A tryptophan on one helix of the target, a deoxynucleoside kinase from Enterobacterales, was the landmark of a largely helical site lined with leucines and polar residues. The starting design was a three-helix minibinder of 69 residues. All structures and effects on binding described here were computed, not measured in a laboratory.

Target sequence: MRENFLFMDPWSAPARVKIQHRRPVYICLSGNSGAGKSTLLRKIAVALYQEDEHTLAIDEKAVHHHLLPYLFDDTPRYGYLIQLNFMIQRALLIKSWLEQGYNLVMERSHVEDYIFINFLRRAEYITASQYESYMSLWREIAKLLPDPDVIVLMDFDLHHSLNNLNRDEQCGIRPQEFPDEAMKEKWLGGWHDEYQTFITNLPDSLQARVVKFSAADTVEKLSDKVLGNIREIRSSHASKDYCLSDY

Starting binder: MRKTKKERIKELRRLSKLLRKKVDKFMVEEGMSAKDKGEIQKEMAAMETKLINFDPDDAIKGMKELAKE

Here is the predicted structure of the unmutated complex.
Amino acid sequence: MRENFLFMDPWSAPARVKIQHRRPVYICLSGNSGAGKSTLLRKIAVALYQEDEHTLAIDEKAVHHHLLPYLFDDTPRYGYLIQLNFMIQRALLIKSWLEQGYNLVMERSHVEDYIFINFLRRAEYITASQYESYMSLWREIAKLLPDPDVIVLMDFDLHHSLNNLNRDEQCGIRPQEFPDEAMKEKWLGGWHDEYQTFITNLPDSLQARVVKFSAADTVEKLSDKVLGNIREIRSSHASKDYCLSDY
Amino acid sequence: MRKTKKERIKELRRLSKLLRKKVDKFMVEEGMSAKDKGEIQKEMAAMETKLINFDPDDAIKGMKELAKE
């Protein structure tokens, strides 16, 4: 398995000043809206923090766009721009913290960002030209970032996601973001399908990093498995000098 | 080794500049409208400002308190 920082672009190139720290790990939680990622994110992050204090948890709210409230009012106008912004913002967030030596436990990942554009294209909200442009930039950004060391897949069906979303809206925990039930089902359903395709299409090297979390699992058991995987990765790699050099 | 705040901000600005160069070149090559390019540039600047204002020591303290629970 390649070391994460050896494949980062010139941002990781040698510098005048070496930074002496352990190789940071990049853990992500992947799954549909309403799958329960936030609760699991916190538990994994605390567990990792107890072994390595240089650990940050980053939820989906770390990336924002001021036009997001208007997405459903005019999806062809706003959808492409919003998704492009999320991809770019996520890249900066991931790169900057990993380069500073922090372990990252993150809700969503840069490797899954394209699935949302796939949905917009399949639903004909964006043009083929916009899709190809997004994918071109996504490929460039992927070269700038390491692969996640562990991908926690929230393996729940669409009904589970809808129930959680509806419950959270009724309880006031989550705002009503969809204009009606038909739109909610269309979008969560579309995202669900894209996550299924995403998992099947992962290259073998990333498939090996997937840890599924389903209704039969407990947070404690999953956290133990994730930490076991991290310990194995760390025992296989020595600490590396790397540089936040002049690029 | 722990970086000073000034050192972290300097490195963050450097990283942001490198990403911005790649994105700006991409947006020109794809023929994006001036309005759409402006929106992306604005949001990149906002993210940079958010990261500048974020203190890792405060996040570590938060994780430490959470871990005690």
């Amino acid at each position: 398995m390649r070391e994460n920082f050896l494949f980062m672009d010139p941002w990781s190139a040698p510098a005048r000043v070496k930074i002496q720290h352990r190789r940071p790990v990049y853990i992500c939680l992947s799954g549909n809206s309403g799958a329960g990622k936030s609760t699991l994110l916190r538990k994994i992050a605390v567990a990792l923090y107890q072994e390595d204090e240089h650990t940050l948890a980053i939820d989906e709210k770390a990336v924002h766009h001021h036009l997001l409230p208007y997405l459903f009012d005019d999806t062809p106008r706003y959808g492409y721009l919003i998704q492009l912004n999320f991809m770019i913002q996520r890249a900066l967030l991931i790169k900057s913290w990993l380069e500073q030596g922090y372990n990252l436990v993150m809700e969503r990942s840069h490797v899954e960002d394209y699935i949302f554009i796939n949905f917009l294209r399949r639903a004909e909200y964006i043009t083929a030209s916009q899709y190809e442009s997004y994918m071109s930039l996504w490929r460039e950004i992927a070269k700038l970032l390491p692969d996640p060391d562990v991908i926690v897949l929230m393996d729940f069906d669409l009904h589970h996601s809808l129930n959680n979303l509806n419950r959270d809206e009724q309880c006031g925990i989550r705002p009503q973001e969809f204009p009606d039930e038909a739109m909610k089902e269309k979008w969560l359903g579309g995202w669900h399908d894209e996550y299924q395709t995403f998992i099947t299409n992962l290259p073998d090297s990333l498939q090996a990093r997937v840890v599924k979390f389903s209704a039969a699992d407990t947070v404690e058991k999953l956290s133990d498995k994730v930490l076991g995987n991290i310990r194995e990765i760390r025992s296989s790699h020595a600490s590396k000098d790397y540089c936040l050099s002049d690029y | 080794m722990r970086k000073t705040k000034k050192e972290r901000i300097k490195e963050l600005r450097r990283l942001s500049k490198l990403l911005r160069k790649k994105v700006d070149k991409f947006m020109v090559e794809e023929g994006m409208s001036a309005k759409d390019k402006g929106e992306i540039q604005k949001e990149m600047a906002a993210m940079e400002t958010k990261l500048i204002n974020f203190d890792p020591d405060d996040a570590i303290k938060g994780m430490k308190e959470l871990a005690k629970e």

Each round made substitutions in the best binder so far, called the template.

## Round 1: M1S and K50V

M1S with K50V seemed, in the prediction, to hurt binding badly. Binder M1 had made no stable contact, while K50 in helix 2 had hydrogen-bonded to the backbone of target A62. That made K50V the likelier culprit, although the variant could not be placed reliably.

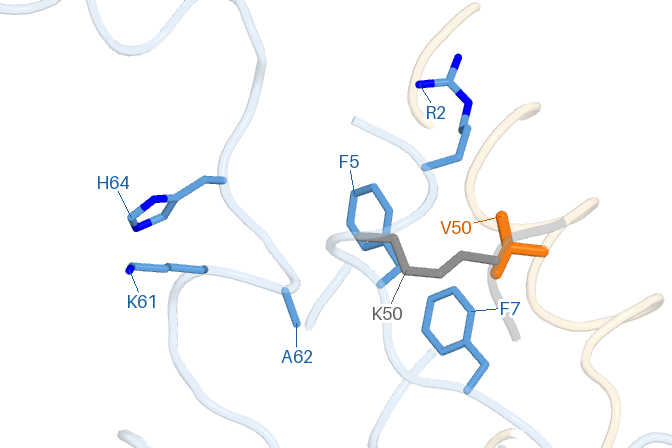
K50V near target K61, A62 and H64, with the old side chain gray, the new one orange and target residues blue. Throughout, dashed lines are the polar contacts of just the one model drawn; the discussion ignores those that don't recur across predictions.

## Round 2: E43D and F54L

The modelled interaction was essentially unaffected by E43D and F54L. The shorter acid in helix 2 hydrogen-bonded to target H65 instead of H66 and stayed against N85. In the following loop, leucine covered target W97 as phenylalanine had. Neither substitution was kept.

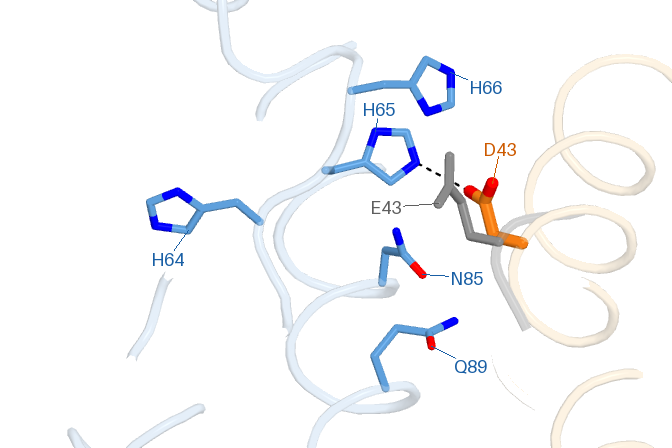
E43D among target H65, H66, N85 and Q89.

## Round 3: E39F

With E39F present, the binder's hold was predicted to tighten. This helix 2 glutamate had hydrogen-bonded to target H66 while lying against L67 and L81. Phenylalanine gave up the bond, kept both leucines and reached target H65 and N85. A nonpolar ring probably suited the leucines better than a charge did. This variant became the template.

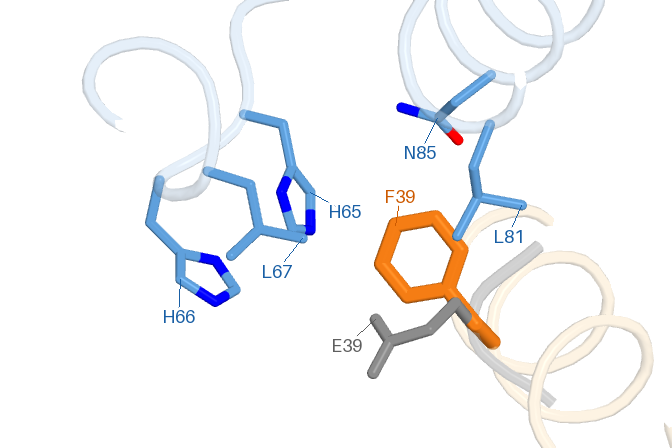
E39F with target H65, H66, L67, L81 and N85.

## Round 4: M32Q and D36S

Next to the template, the M32Q and D36S variant was predicted to bind far worse. Binder loop residue 32 left target L84 and hydrogen-bonded to Y80 and S133, while binder residue 36 stayed on target L81. The new bonds may not have repaid the lost nonpolar contact, but the two substitutions were not separated.

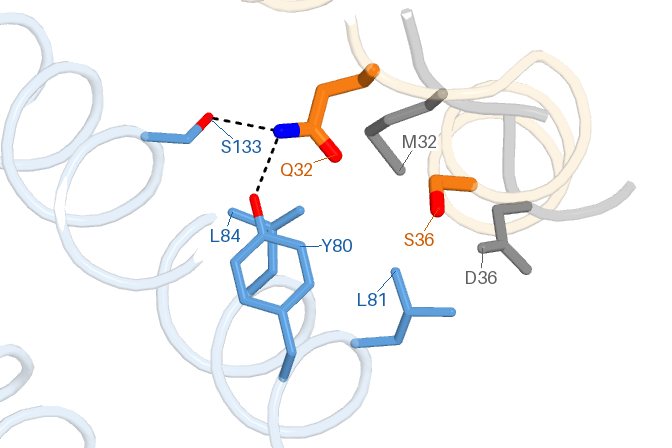
M32Q and D36S with target Y80, L81, L84 and S133.

## Round 5: F39K and P56W

F39K with P56W, versus the template, was computed to be much weaker, and no reliable binding mode emerged. Lysine put a charge where the binder's ring had met target L67 and L81. Tryptophan added bulk where the helix 3 proline had fitted against target W97 and Y102. Either could have been disruptive.

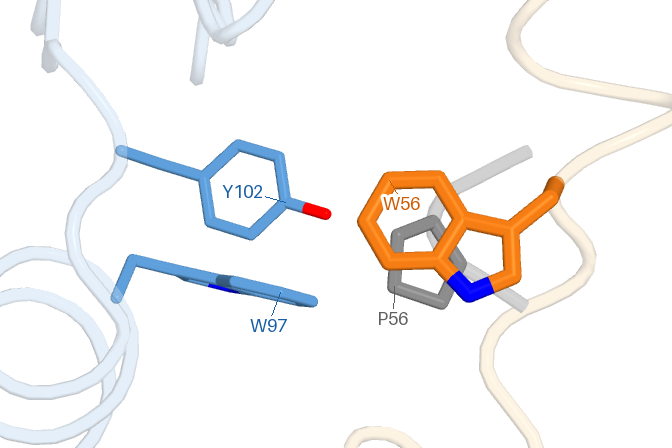
P56W beside target W97 and Y102, with the variant laid onto the earlier pose.

## Round 6: E11L

E11L seemed not to matter for predicted binding. It removed a helix 1 acid from beside the similarly charged target E99, and the leucine met target L92 and K95. The binder also adopted a different pose, which blurred any local benefit. The template was unchanged.

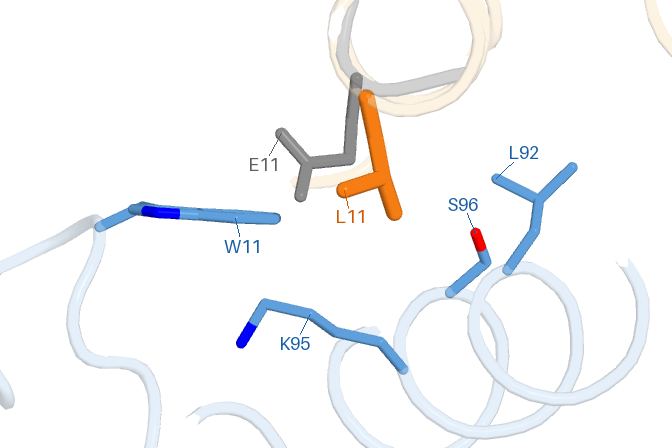
E11L near target W11, L92, K95 and S96, with the old binder laid onto the new pose.

## Round 7: L15I and E43S

The computed interaction benefited from L15I and E43S. Isoleucine kept the leucine's contacts with target K95, S96 and E99. Serine let go of target H65 and made side-chain hydrogen bonds to N85 and Q89. Salt bridges also formed from binder R14 and D36 to target E99 and R77, respectively. The serine's bonds offered a plausible explanation, though neither substitution was tested alone. Both were carried forward.

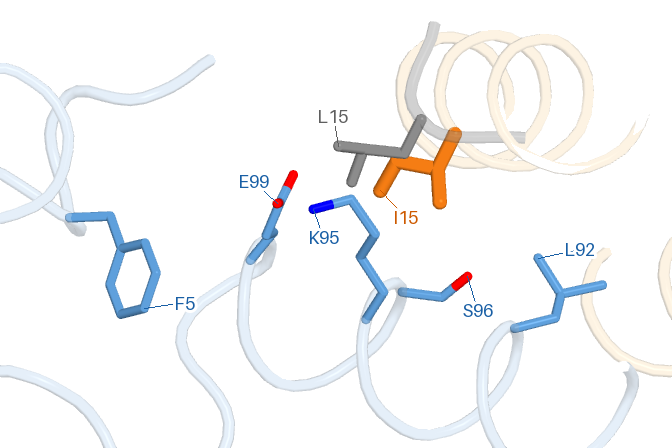
L15I with target L92, K95, S96 and E99.

## Round 8: K22Y and V23E

Given K22Y and V23E, the binder's hold was expected to loosen sharply, and its position became uncertain. In helix 1, K22 had formed a salt bridge with target E140, and V23 had rested on target I88. Tyrosine could not replace that charge, and glutamate was probably costly to bury against isoleucine.

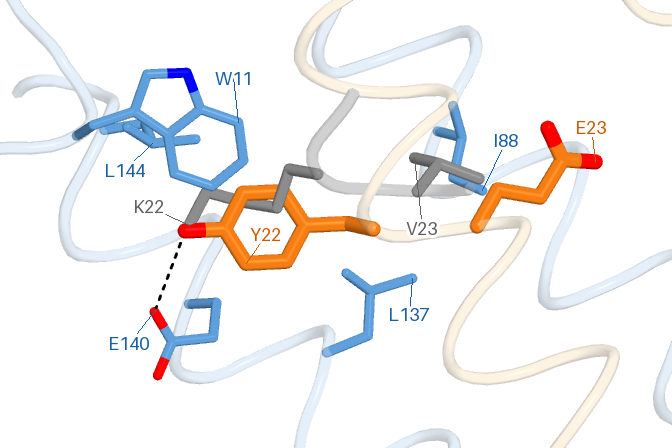
K22Y and V23E with target I88, L137, E140 and L144.

## Round 9: R2L and F54Y

The R2L and F54Y variant was modelled to bind about as well as the template. Binder residue 2 left target H54 and only grazed Q100. Tyrosine at binder position 54 retained target W97 but not L56, suggesting some latitude in what covered the tryptophan. The template stayed.

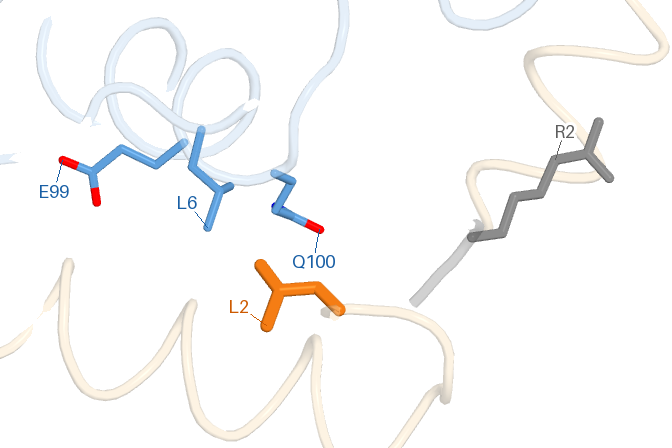
R2L near target L6, E99 and Q100, with the old binder laid onto the new pose.

## Round 10: I15Q and K50I

I15Q with K50I came out far weaker than the template in predicted binding. Glutamine lost target S96, isoleucine could not hydrogen-bond to the target's A62 backbone, and the bridge from binder R14 to target E99 disappeared. As in round 1, removing K50 accompanied a large loss, but again a second substitution confounded it.

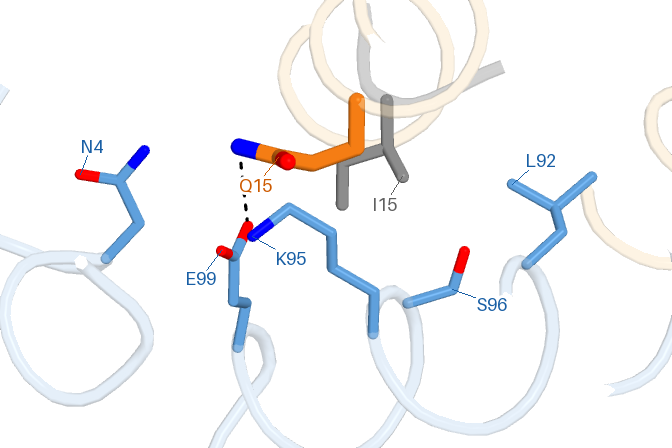
I15Q with target L92, K95, S96 and E99.

## Round 11: E11L and M32F

E11L with M32F appeared to help binding in the model. Leucine replaced a like-charge pairing with packing against target E99 and Q100. Phenylalanine settled on target Y80 and L84, where methionine had by then only skimmed L81 and L84. Binder I40 regained target I88, although the salt bridge to target R77 was lost. Better packing at both ends of helix 1 may have contributed, and both substitutions entered the template.

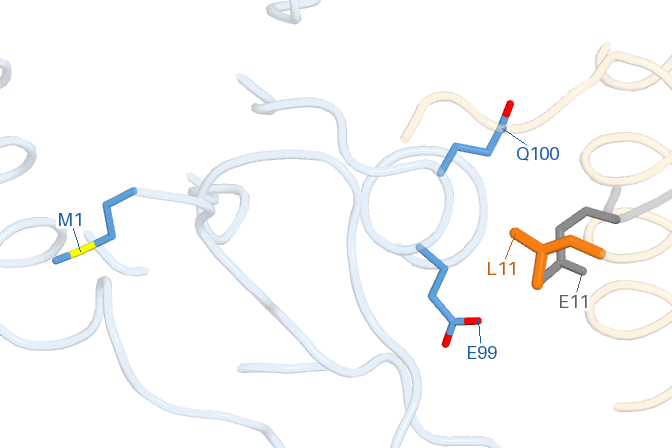
E11L with target M1, E99 and Q100.

## Round 12: F39E and S43E

With F39E and S43E restoring the starting glutamates, the predicted interaction suffered. Both acids hydrogen-bonded to target H66, but the ring's packing and the serine's side-chain bonds were gone, and binder I40 lost target N85 and I88. Bonding to H66 was apparently a poor exchange, consistent with round 3.

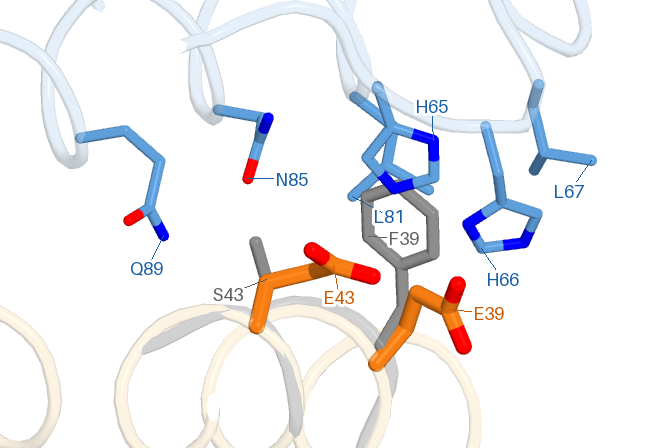
S43E and F39E with target H65, H66, L67, L81, N85 and Q89.

## Round 13: F32W

With F32W in place, the binder's hold was predicted to loosen. Tryptophan kept target Y80 and L84 and added L81, but binder F26, F39 and I40 lost target L84, N85 and L81, respectively. The larger ring probably crowded its neighbours off their contacts.

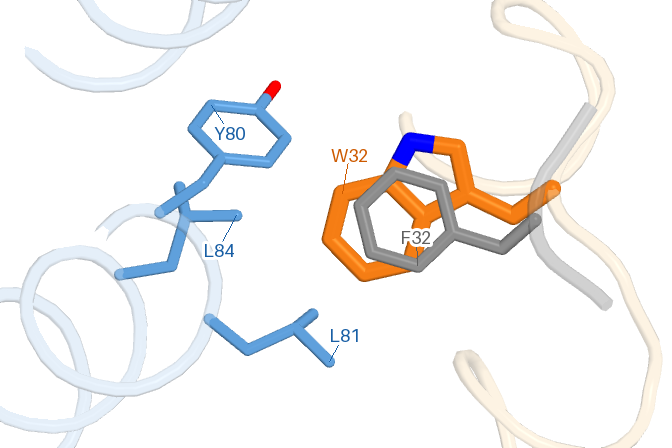
F32W with target Y80, L81 and L84.

## Round 14: L18E

Compared with the template, the L18E variant was computed to bind about equally well. The helix 1 leucine had touched target L144, whereas glutamate found no lasting partner. That contact therefore looked dispensable. The substitution was not kept.

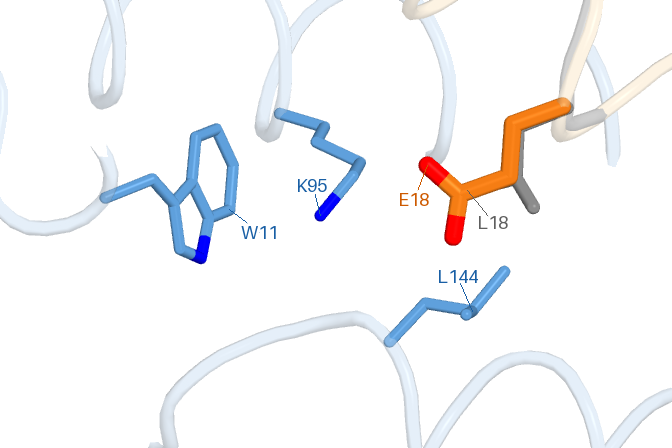
L18E near target W11, K95 and L144.

## Round 15: E30L and I40R

E30L with I40R gave much weaker predicted binding than the template. Leucine lost the hydrogen bond to target S133 and met S136. Arginine kept target I88 but lost L81 and N85. The binder shifted, and its K22 bridge to target E140 broke. A long, charged side chain probably fitted this nonpolar patch poorly, though I40R was not tested alone.

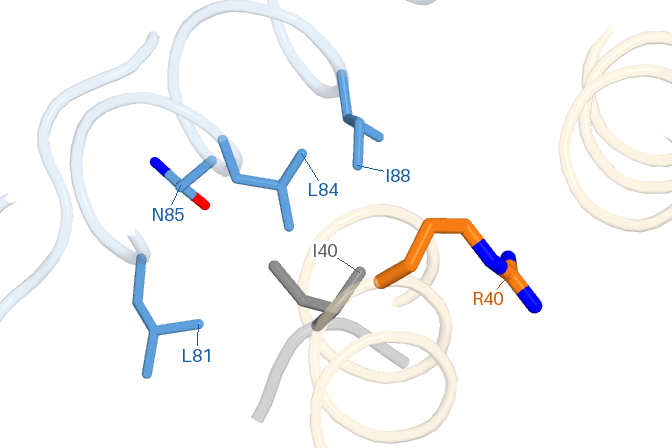
I40R with target L81, L84, N85 and I88.

## Round 16: E30N

E30N seemed to make little difference to modelled binding and was not adopted. Asparagine only brushed target S133, to which the helix 1 glutamate had hydrogen-bonded. The bond thus appeared expendable, pointing to I40R as the likelier problem in round 15.

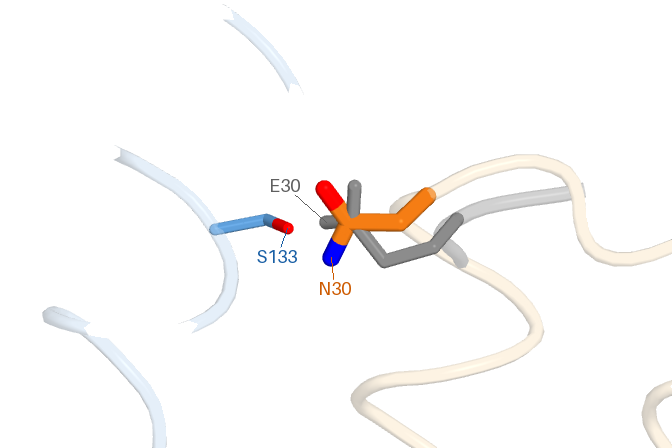
E30N beside target S133.

## Round 17: F32M

The predicted interaction was largely unaffected by F32M. Methionine kept target L84 and lost Y80, while binder D36 recovered its bridge to target R77. This hinted that E11L mattered in round 11, yet E11L alone had been neutral on an earlier template, so the credit remained uncertain. F32 stayed.

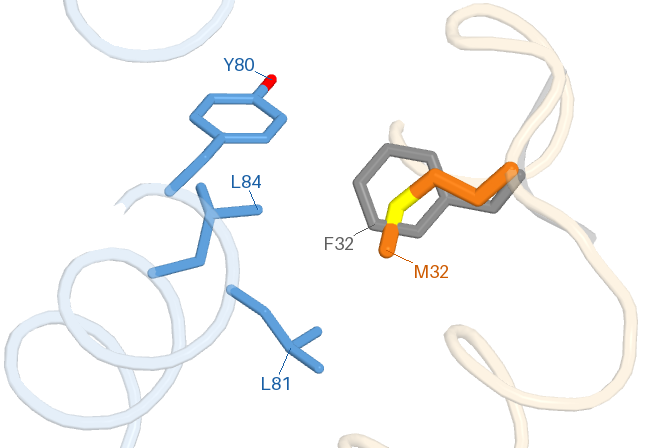
F32M with target Y80, L81 and L84.

## Round 18: L12I and A59S

With L12I and A59S, the binder's grip was expected to stay about the same. Binder residue 12 moved from target S96 to Q100, and serine in helix 3 kept only a faint contact with target L56. Both positions seemed to tolerate modest changes, and neither substitution was retained.

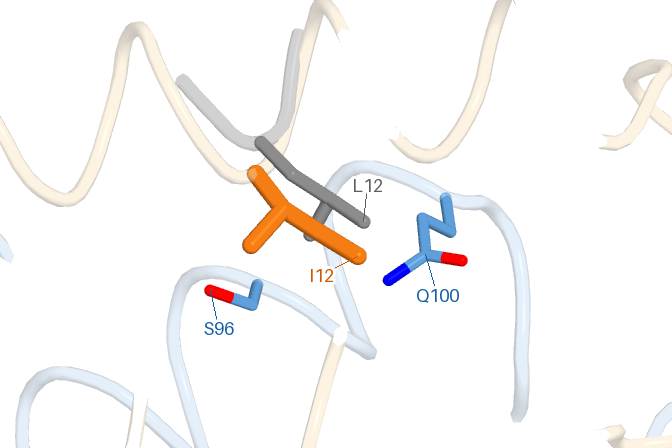
L12I with target S96 and Q100.

## The best design and what the target favored

The best design came from round 11 and carried E11L, L15I, M32F, E39F and E43S. It was predicted to bind far better than the start, with a confidently modelled interface.

Final binder: MRKTKKERIKLLRRISKLLRKKVDKFMVEEGFSAKDKGFIQKSMAAMETKLINFDPDDAIKGMKELAKE

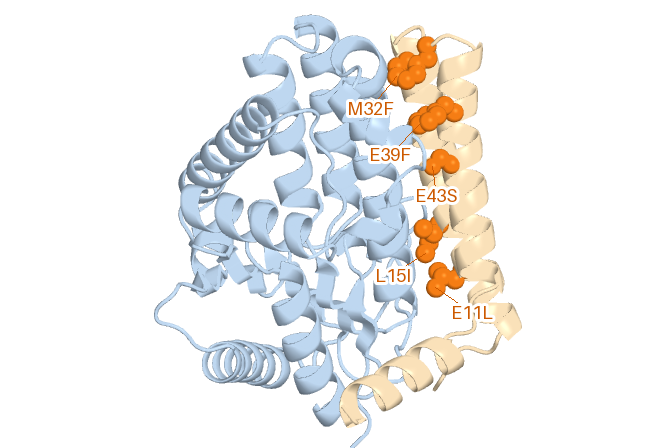
The final complex, with the target pale blue, the binder pale orange and side chains that differ from the start as orange spheres.

The predictions favored nonpolar cover for the target helix bearing L81, L84, I88 and L92, supplied by binder L19, V23, F26, F39, I40, M44 and M47. Phenylalanine at 39 had the clearest support, having helped on its own. The favored binder also had a small hydrogen-bonding residue at 43 for target N85 and Q89, aliphatic residues at 11 and 15, and lysine at 22 facing target E140. Binder position 32 accepted phenylalanine or methionine, and position 54 covered target W97 with phenylalanine, leucine or tyrosine.

The predictions argued against tryptophan at binder position 32 and glutamate at 39. With less certainty, because these substitutions came in pairs, they also disfavored lysine at 39, charges at 23 or 40, glutamine at 15 or 32, bulk at 56, and removal of binder K22 or K50.